Interviewer: The surface this binder covers is one face of a helix and the neighbouring strand of a YCII-related domain-containing protein from the Terrabacteria group.

The target sequence is: MRYMLTFYAIEDEWMALPQSEREAGVADIGKWFAEHAGSGRIVEGHRLARGTKTVRLGRVRKKDLPMVSDGPFIEAKESVGSYAVVDVKDEDEAIAIAKRWPGGGAVEVRPVAD

The starting design, a 94-residue minibinder, is: LKYIMEELELILTKNENINDMEYRLMTVDMLLEESDVSIEELKEVLSKLKQIRKVIEEIRKSGKASEEQLKKMERMLDRVIKNVEKKIKEKESN

In silico complex, binder last:
Amino acid sequence: MRYMLTFYAIEDEWMALPQSEREAGVADIGKWFAEHAGSGRIVEGHRLARGTKTVRLGRVRKKDLPMVSDGPFIEAKESVGSYAVVDVKDEDEAIAIAKRWPGGGAVEVRPVAD
Amino acid sequence: LKYIMEELELILTKNENINDMEYRLMTVDMLLEESDVSIEELKEVLSKLKQIRKVIEEIRKSGKASEEQLKKMERMLDRVIKNVEKKIKEKESN
Repeated sequence: MRYMLTFYAIEDEWMALPQSEREAGVADIGKWFAEHAGSGRIVEGHRLARGTKTVRLGRVRKKDLPMVSDGPFIEAKESVGSYAVVDVKDEDEAIAIAKRWPGGGAVEVRPVAD
Repeated sequence: LKYIMEELELILTKNENINDMEYRLMTVDMLLEESDVSIEELKEVLSKLKQIRKVIEEIRKSGKASEEQLKKMERMLDRVIKNVEKKIKEKESN
């Protein structure tokens, strides 16, 4: 079964860490990806760069004029820093993998629709 | 530099698990953004990245990886090489 893991972090808290701790944190995140890719669990995954833009499309099927704005659709302290799609046996395995994420913050675990 | 070189050495010396190469290269790219690395160190990193292209070709010849896996490896490697070359150029321009 496939699950989308969305990794939320507070960028200000990350950037407040000493540089050596940010480097170690990136290395730990890399080890998490390498481990689960090595076991064949990762379908895809990436760290996301800053610079989110939102395209607002308006109402469903109404051809409203699109609008583009800087920043995420939902304003919050937390933002998506990484994502992964994993192929695992069940939700319990997806949650177990997510519990091992070393980046802090929160992880949303959402089943991919078939 | 320490974490960067550790990742590169794992790619160069560990050929048994080819599924993780893309993500190890992604980690190198992220570490380059977090680290203050000298021009000399960047040139060493670039030299090892170029050696990884030979590793990818050996994997292709071995038949152990699909063409899709090989494309992912090459795409990430090219991105990291470009980023290192850009950083070298920026430091030489100052």

How do they meet?

Designer: Mostly through the binder's second helix. It lies across the target's Val26, Gly30, Phe33 and Ala34, a largely nonpolar patch bordered by the charged Arg22, Glu23 and Arg47. All the structures and binding outcomes we discuss are computed, not measured. Each variant is built on the best design so far, the incumbent, and compared with it.

Interviewer: What does Asn19Glu + Asp36Ile do to the binder?

Designer: Predicted binding is weaker, so the starting design stays. Binder position 19, in the second helix, only grazes target Ala37 before and after. In a binder loop, Ile36 sits more closely against target Gln19 than the aspartate does, but binder Met26 loses target Phe33. That lost nonpolar contact may outweigh the gain.

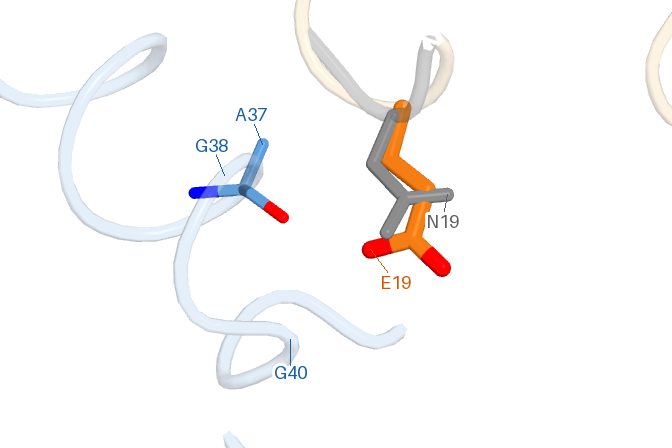
Asn19Glu, with the old side chain gray, the new one orange, and target Ala37, Gly38 and Gly40 blue. The close-ups each come from a single predicted structure, whose polar contacts are dashed; the text goes by what most predictions agree on, which may be fewer bonds.

Interviewer: And Asn19Arg + Arg24Lys + Thr27Ile?

Designer: It comes out far behind in the prediction, with no reliable placement on the target. In the incumbent, Arg24 rests on target Ala34 and Thr27 on target Gly30. Glycine lets helices approach closely, so a larger isoleucine might crowd that spot, though the swaps cannot be separated.

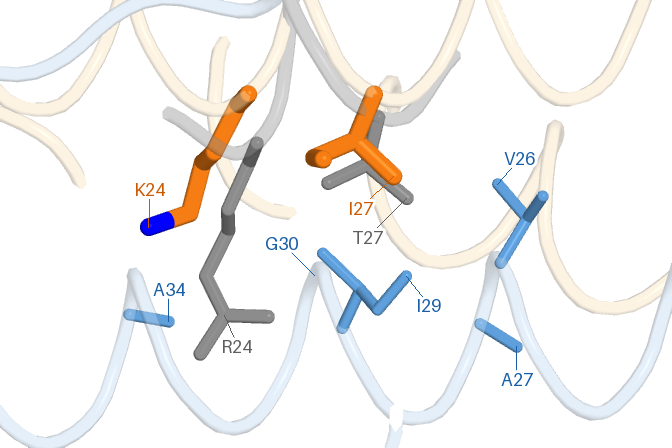
Thr27Ile and Arg24Lys, with target Val26, Gly30 and Ala34.

Interviewer: How about Asp20Gln + Glu22Phe?

Designer: Predicted affinity is higher, and this becomes the incumbent. Binder Asp20 touches target Ala34, whereas the longer, neutral glutamine reaches target Gly38. Binder Tyr23 also gains a hydrogen bond to the backbone of target Gly45. Binder position 22 has no lasting contact either way, making glutamine the likelier contributor without proving it.

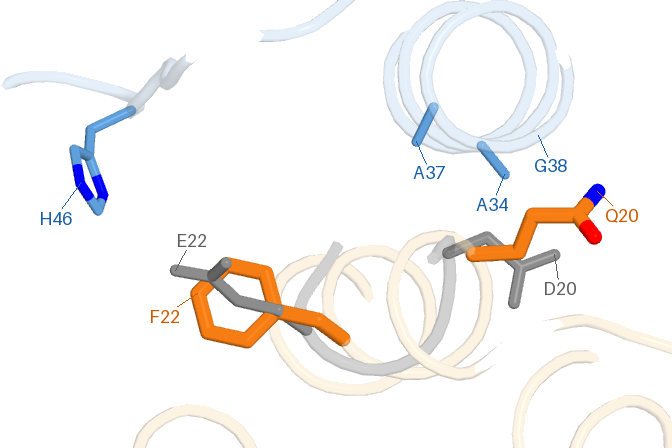
Asp20Gln and Glu22Phe, with target Ala34, Ala37, Gly38 and His46.

Interviewer: What happens with Arg24Leu + Glu34Asp?

Designer: This variant comes out behind in the prediction. Leucine keeps the arginine's contact with target Ala34. Binder Glu34, however, forms salt bridges with target Arg22 and Arg47, and Asp34 trades them for a backbone hydrogen bond to target Gln19. Aspartate has the same charge but is a carbon shorter, so it may lack the reach.

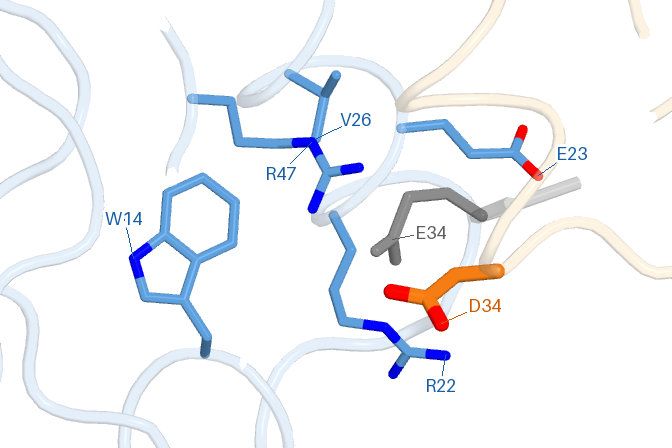
Glu34Asp, with target Trp14, Arg22 and Arg47.

Interviewer: Where does Asn17Ala + Met26Leu + Leu31Tyr land?

Designer: Predicted binding is much weaker, and the modelled complex is too uncertain to read. In the incumbent, the loop residue Asn17 hydrogen-bonds to the backbone of target Gly38, Met26 touches target Phe33, and Leu31 lies against target Glu23 and Val26. Losing the amide, branching the chain or adding a ring could each disturb that fit.

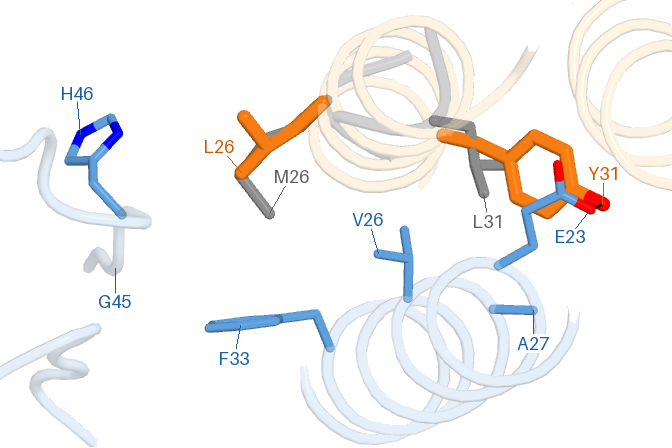
Leu31Tyr and Met26Leu, with target Glu23, Val26 and Phe33.

Interviewer: What about Met26Tyr + Thr27Leu + Lys72Ser?

Designer: Predicted affinity is far lower, again without a dependable bound arrangement. Binder Lys72, in the fourth helix, has no steady contact to lose. The other swaps enlarge binder residues that face target Phe33 and Gly30, so crowding is a plausible cause.

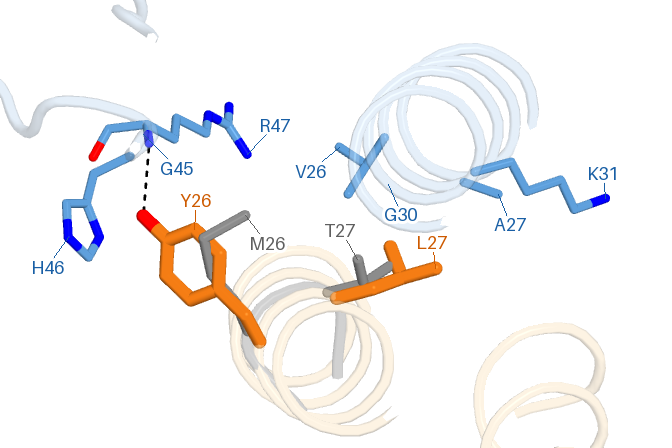
Thr27Leu and Met26Tyr, with target Gly30, Gly45, His46 and Arg47.

Interviewer: And Tyr3Ile + Asn17Arg + Glu34Gln?

Designer: It falls far behind in the prediction. Tyr3, in the binder's first helix, covers target Glu23, Ala24 and Ala27, which isoleucine only skims. Binder Arg17 keeps the bond to target Gly38, but neutral Gln34 gives up the salt bridges for a backbone hydrogen bond to target Gln19. New contacts from binder Asn19 to target Ala37 and binder Tyr23 to target Ala34 apparently do not compensate.

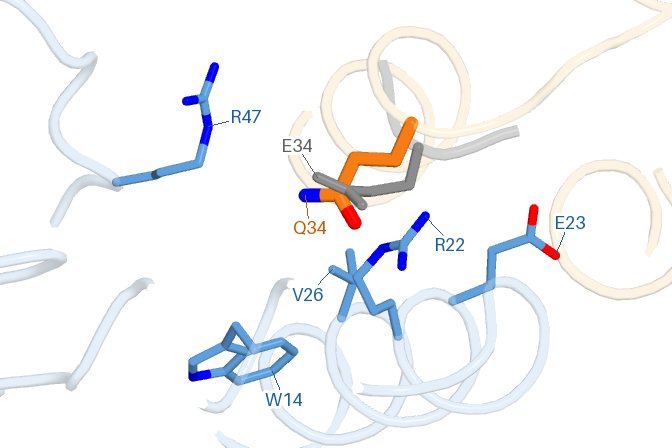
Glu34Gln, with target Arg22, Glu23 and Arg47.

Interviewer: How does Tyr3Val + Met30Trp + Met76Gln fare?

Designer: It comes out ahead in the prediction, and all three swaps carry forward. Binder Met30 touches target Val26 and Arg47, and tryptophan's broad ring extends that to Phe33 and His46. Binder Met26 shifts from target Phe33 to His46, while binder Asn19 and Tyr23 pick up target Ala37 and Ala34 respectively. The binder's Val3 makes little contact and its position 76 has no steady partner, so I suspect the tryptophan.

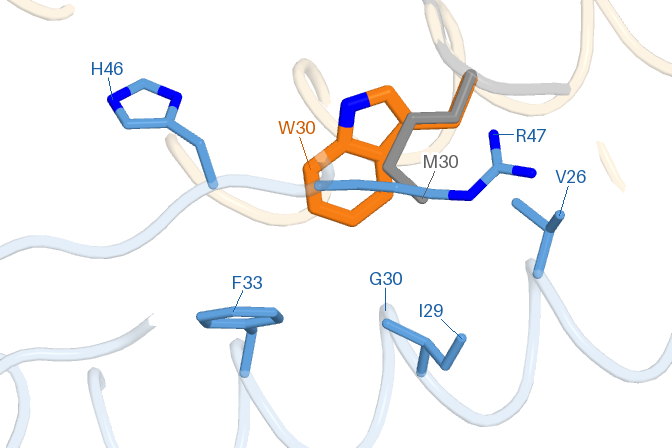
Met30Trp, with target Val26, Phe33, His46 and Arg47.

Interviewer: What does Gln20Arg + Glu34Met give?

Designer: Predicted binding is about the same, so the incumbent stays. Binder Met34 loses the salt bridges but lies along target Arg22, Glu23 and Val26, with a backbone hydrogen bond to Gln19. Binder Arg20 touches target Ala34 as well as Gly38, and binder Asp29 now pairs with target Arg47. Binder Trp30 exchanges target Phe33 and His46 for Ile29. The glutamate's bridges therefore seem replaceable when other contacts compensate.

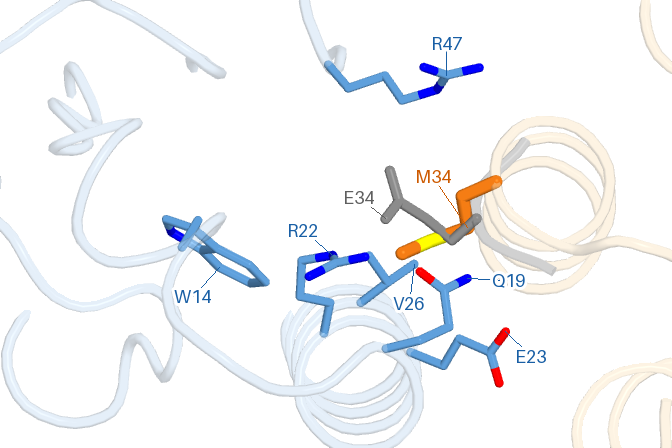
Glu34Met, with target Gln19, Arg22, Val26 and Arg47.

Interviewer: And Leu1Gly + Arg24Tyr + Val84Ala?

Designer: Predicted binding is stronger, making this the new incumbent. Binder Arg24 by now only brushes target Lys31 and Ala34, whereas tyrosine settles on Ala34, whose methyl group may suit a flat ring. Binder Gln20 gains a hydrogen bond to that alanine's backbone, and binder Thr27 meets target Val26. Binder Met26 returns from target His46 to Phe33 as Trp30 leaves them. Binder positions 1 and 84 have no regular contact, though indirect effects are possible.

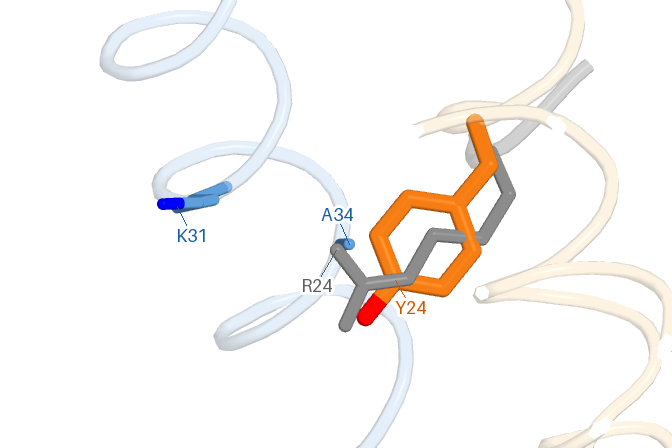
Arg24Tyr, with target Lys31 and Ala34.

Interviewer: What comes of Gln20Asn + Tyr23Ile?

Designer: Much lower predicted affinity. Binder Tyr23 spans target Phe33, Ala34, Ala37, Ile42 and Gly45, hydrogen-bonding to the Gly45 backbone. Isoleucine touches only the target helix, at Gly30, Phe33 and Ala34. The binder's shorter Asn20 loses target Gly38 and the bond to Ala34, and its Met26 slips off Phe33. Both swaps appear to cost reach.

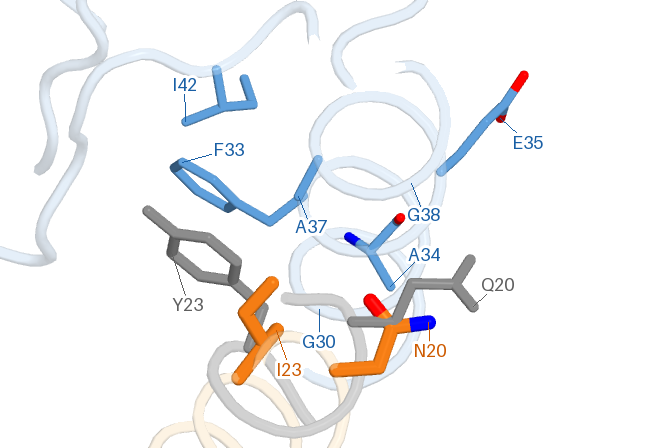
Tyr23Ile and Gln20Asn, with target Phe33, Ala34, Gly38 and Ile42.

Interviewer: How about Glu7Gln + Tyr23Val + Asp36Ser?

Designer: That one comes out behind in the prediction. Binder positions 7 and 36 remain at the fringe of the interface. Valine, like isoleucine, meets target Gly30, Phe33 and Ala34 but misses Ile42 and Gly45, and binder Met26 again loses Phe33. The missing ring and hydroxyl are the likely cause.

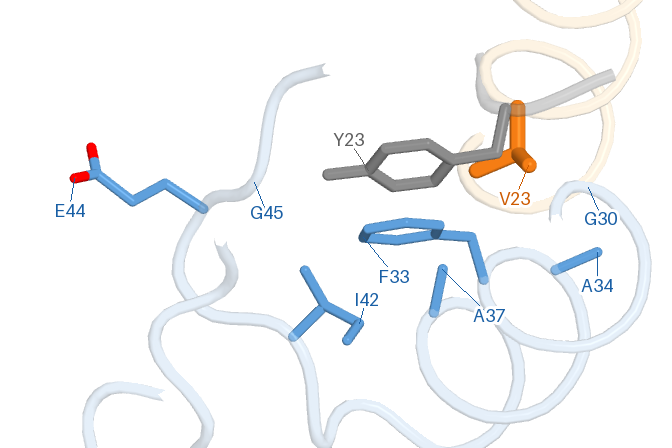
Tyr23Val, with target Phe33, Ala34, Ile42 and Gly45.

Interviewer: And Gln20Asp + Asp36Gln?

Designer: Predicted binding is weaker. Binder Asp20 still touches target Ala34, but its hydrogen bond goes to the backbone of Gly38 instead of Ala34, and it no longer packs against Gly38. Binder position 36 just grazes target Gln19 either way. These small changes explain little, though they fit a preference for a longer side chain at binder position 20.

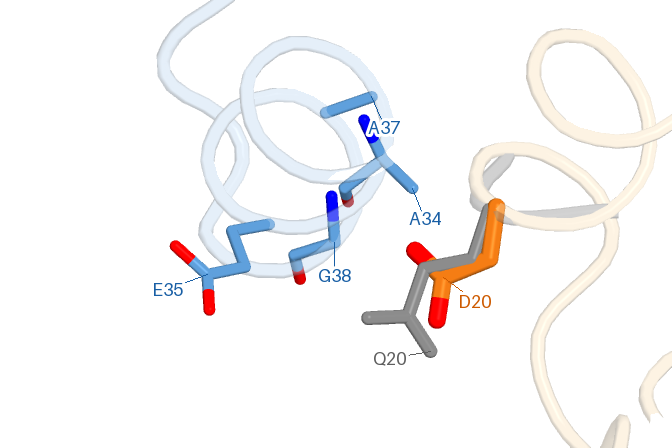
Gln20Asp, with target Ala34, Glu35, Ala37 and Gly38.

Interviewer: Where does Tyr23His + Leu31Ile + Asp36Lys stand?

Designer: Far behind the incumbent in the prediction. Histidine keeps target Phe33 and Ala34 but loses Ala37, Ile42 and Gly45, suggesting that a smaller ring is not enough. Binder Ile31 retains the leucine's partners, and Lys36 gains a backbone hydrogen bond to target Gln19. Binder Met26 and Glu34 lose their links to target Phe33 and Arg22 respectively, which may add to the cost.

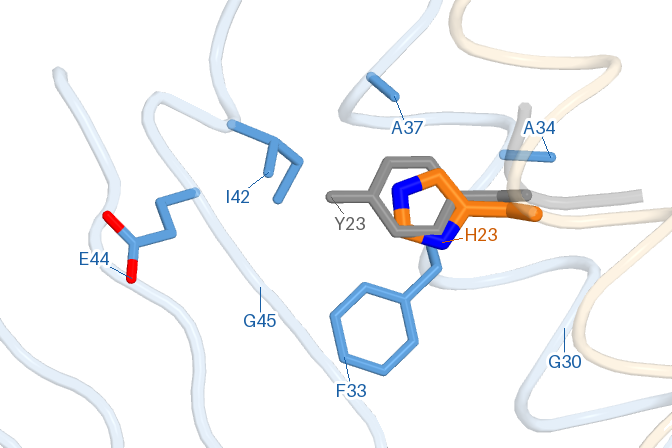
Tyr23His, with target Phe33, Ala37, Ile42 and Gly45.

Interviewer: What does Asn17Leu + Met26Leu do?

Designer: Predicted affinity is far lower. Binder Leu17 sits against target Gly38, which the asparagine now scarcely reaches. But where binder Met26 lies on target Phe33 and Arg47, leucine merely brushes His46. Methionine's longer, unbranched chain probably reaches where leucine cannot, although the loop swap may also matter.

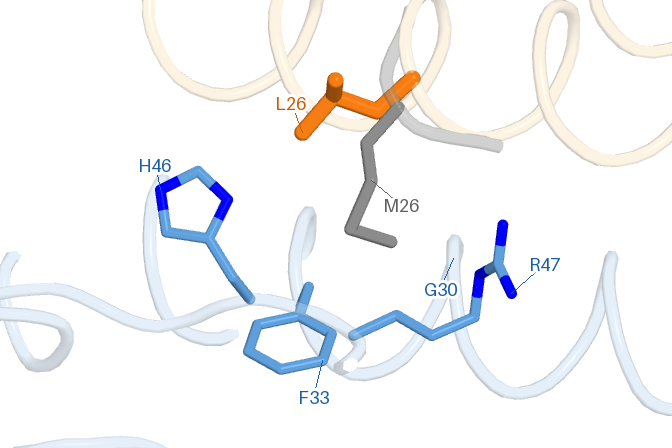
Met26Leu, with target Phe33, His46 and Arg47.

Interviewer: And Gln20Ile + Trp30Met + Val45Ile?

Designer: Predicted binding is much weaker. Binder Ile20 keeps target Gly38 but loses Ala34, having no amide for the hydrogen bond, and binder Asn19 loses target Ala37. Binder Met30 touches target Val26, Ile29 and Arg47, just as tryptophan does, though perhaps over less area. Binder position 45, in the third helix, stays out of the interface. The contacts only partly explain so large a drop.

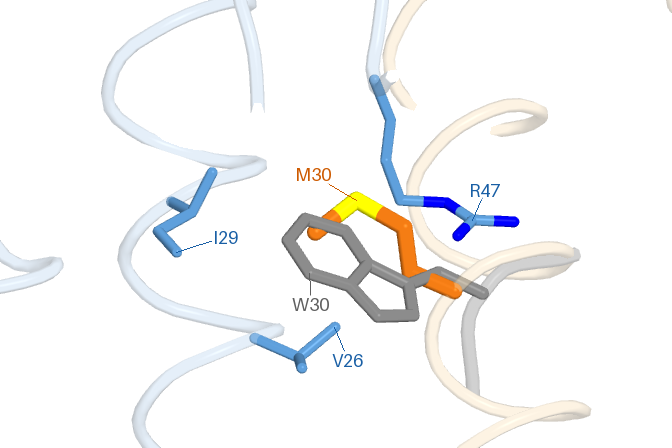
Trp30Met, with target Val26, Ile29 and Arg47.

Interviewer: Which design is best overall?

Designer: The incumbent carrying Leu1Gly + Tyr3Val + Asp20Gln + Glu22Phe + Arg24Tyr + Met30Trp + Met76Gln + Val84Ala. It comes out far ahead of the start in the prediction, with a confidently modelled interface.

Its sequence is: GKVIMEELELILTKNENINQMFYYLMTVDWLLEESDVSIEELKEVLSKLKQIRKVIEEIRKSGKASEEQLKKMERQLDRVIKNAEKKIKEKESN

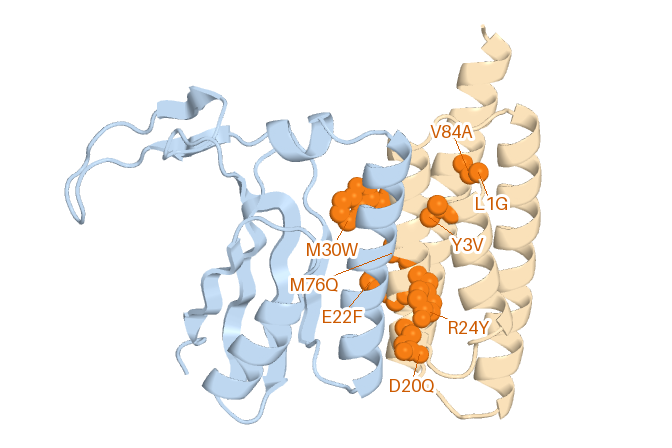
The whole final complex, with the target pale blue, the binder pale orange, and side chains that differ from the start as orange spheres.

Interviewer: So what does this target want from a binder?

Designer: The predictions favor a helix whose side chains cover the nonpolar patch and reach exposed backbone. Because the swaps come in groups, each preference is an inference. Binder position 23 favors tyrosine, stretching from target Phe33 to Gly45. Binder position 20 suits a long polar residue such as glutamine, beside target Ala34 and Gly38. The favored binder also has a ring at 24 over target Ala34, a flexible methionine at 26 against target Phe33, and tryptophan at 30 with leucine at 31 around target Val26.

At the charged edge, binder Glu33 and Glu34 pair with target Arg47 and Arg22 respectively, and binder Ser35 hydrogen-bonds to target Glu23. Methionine at binder position 34 is tolerated alongside Arg20.

On the binder, the predictions argue against smaller residues at 23, short or branched ones at 20, leucine or tyrosine at 26, and aspartate or glutamine at 34. More tentatively, they favor keeping position 27 small, where the binder passes close to the target helix.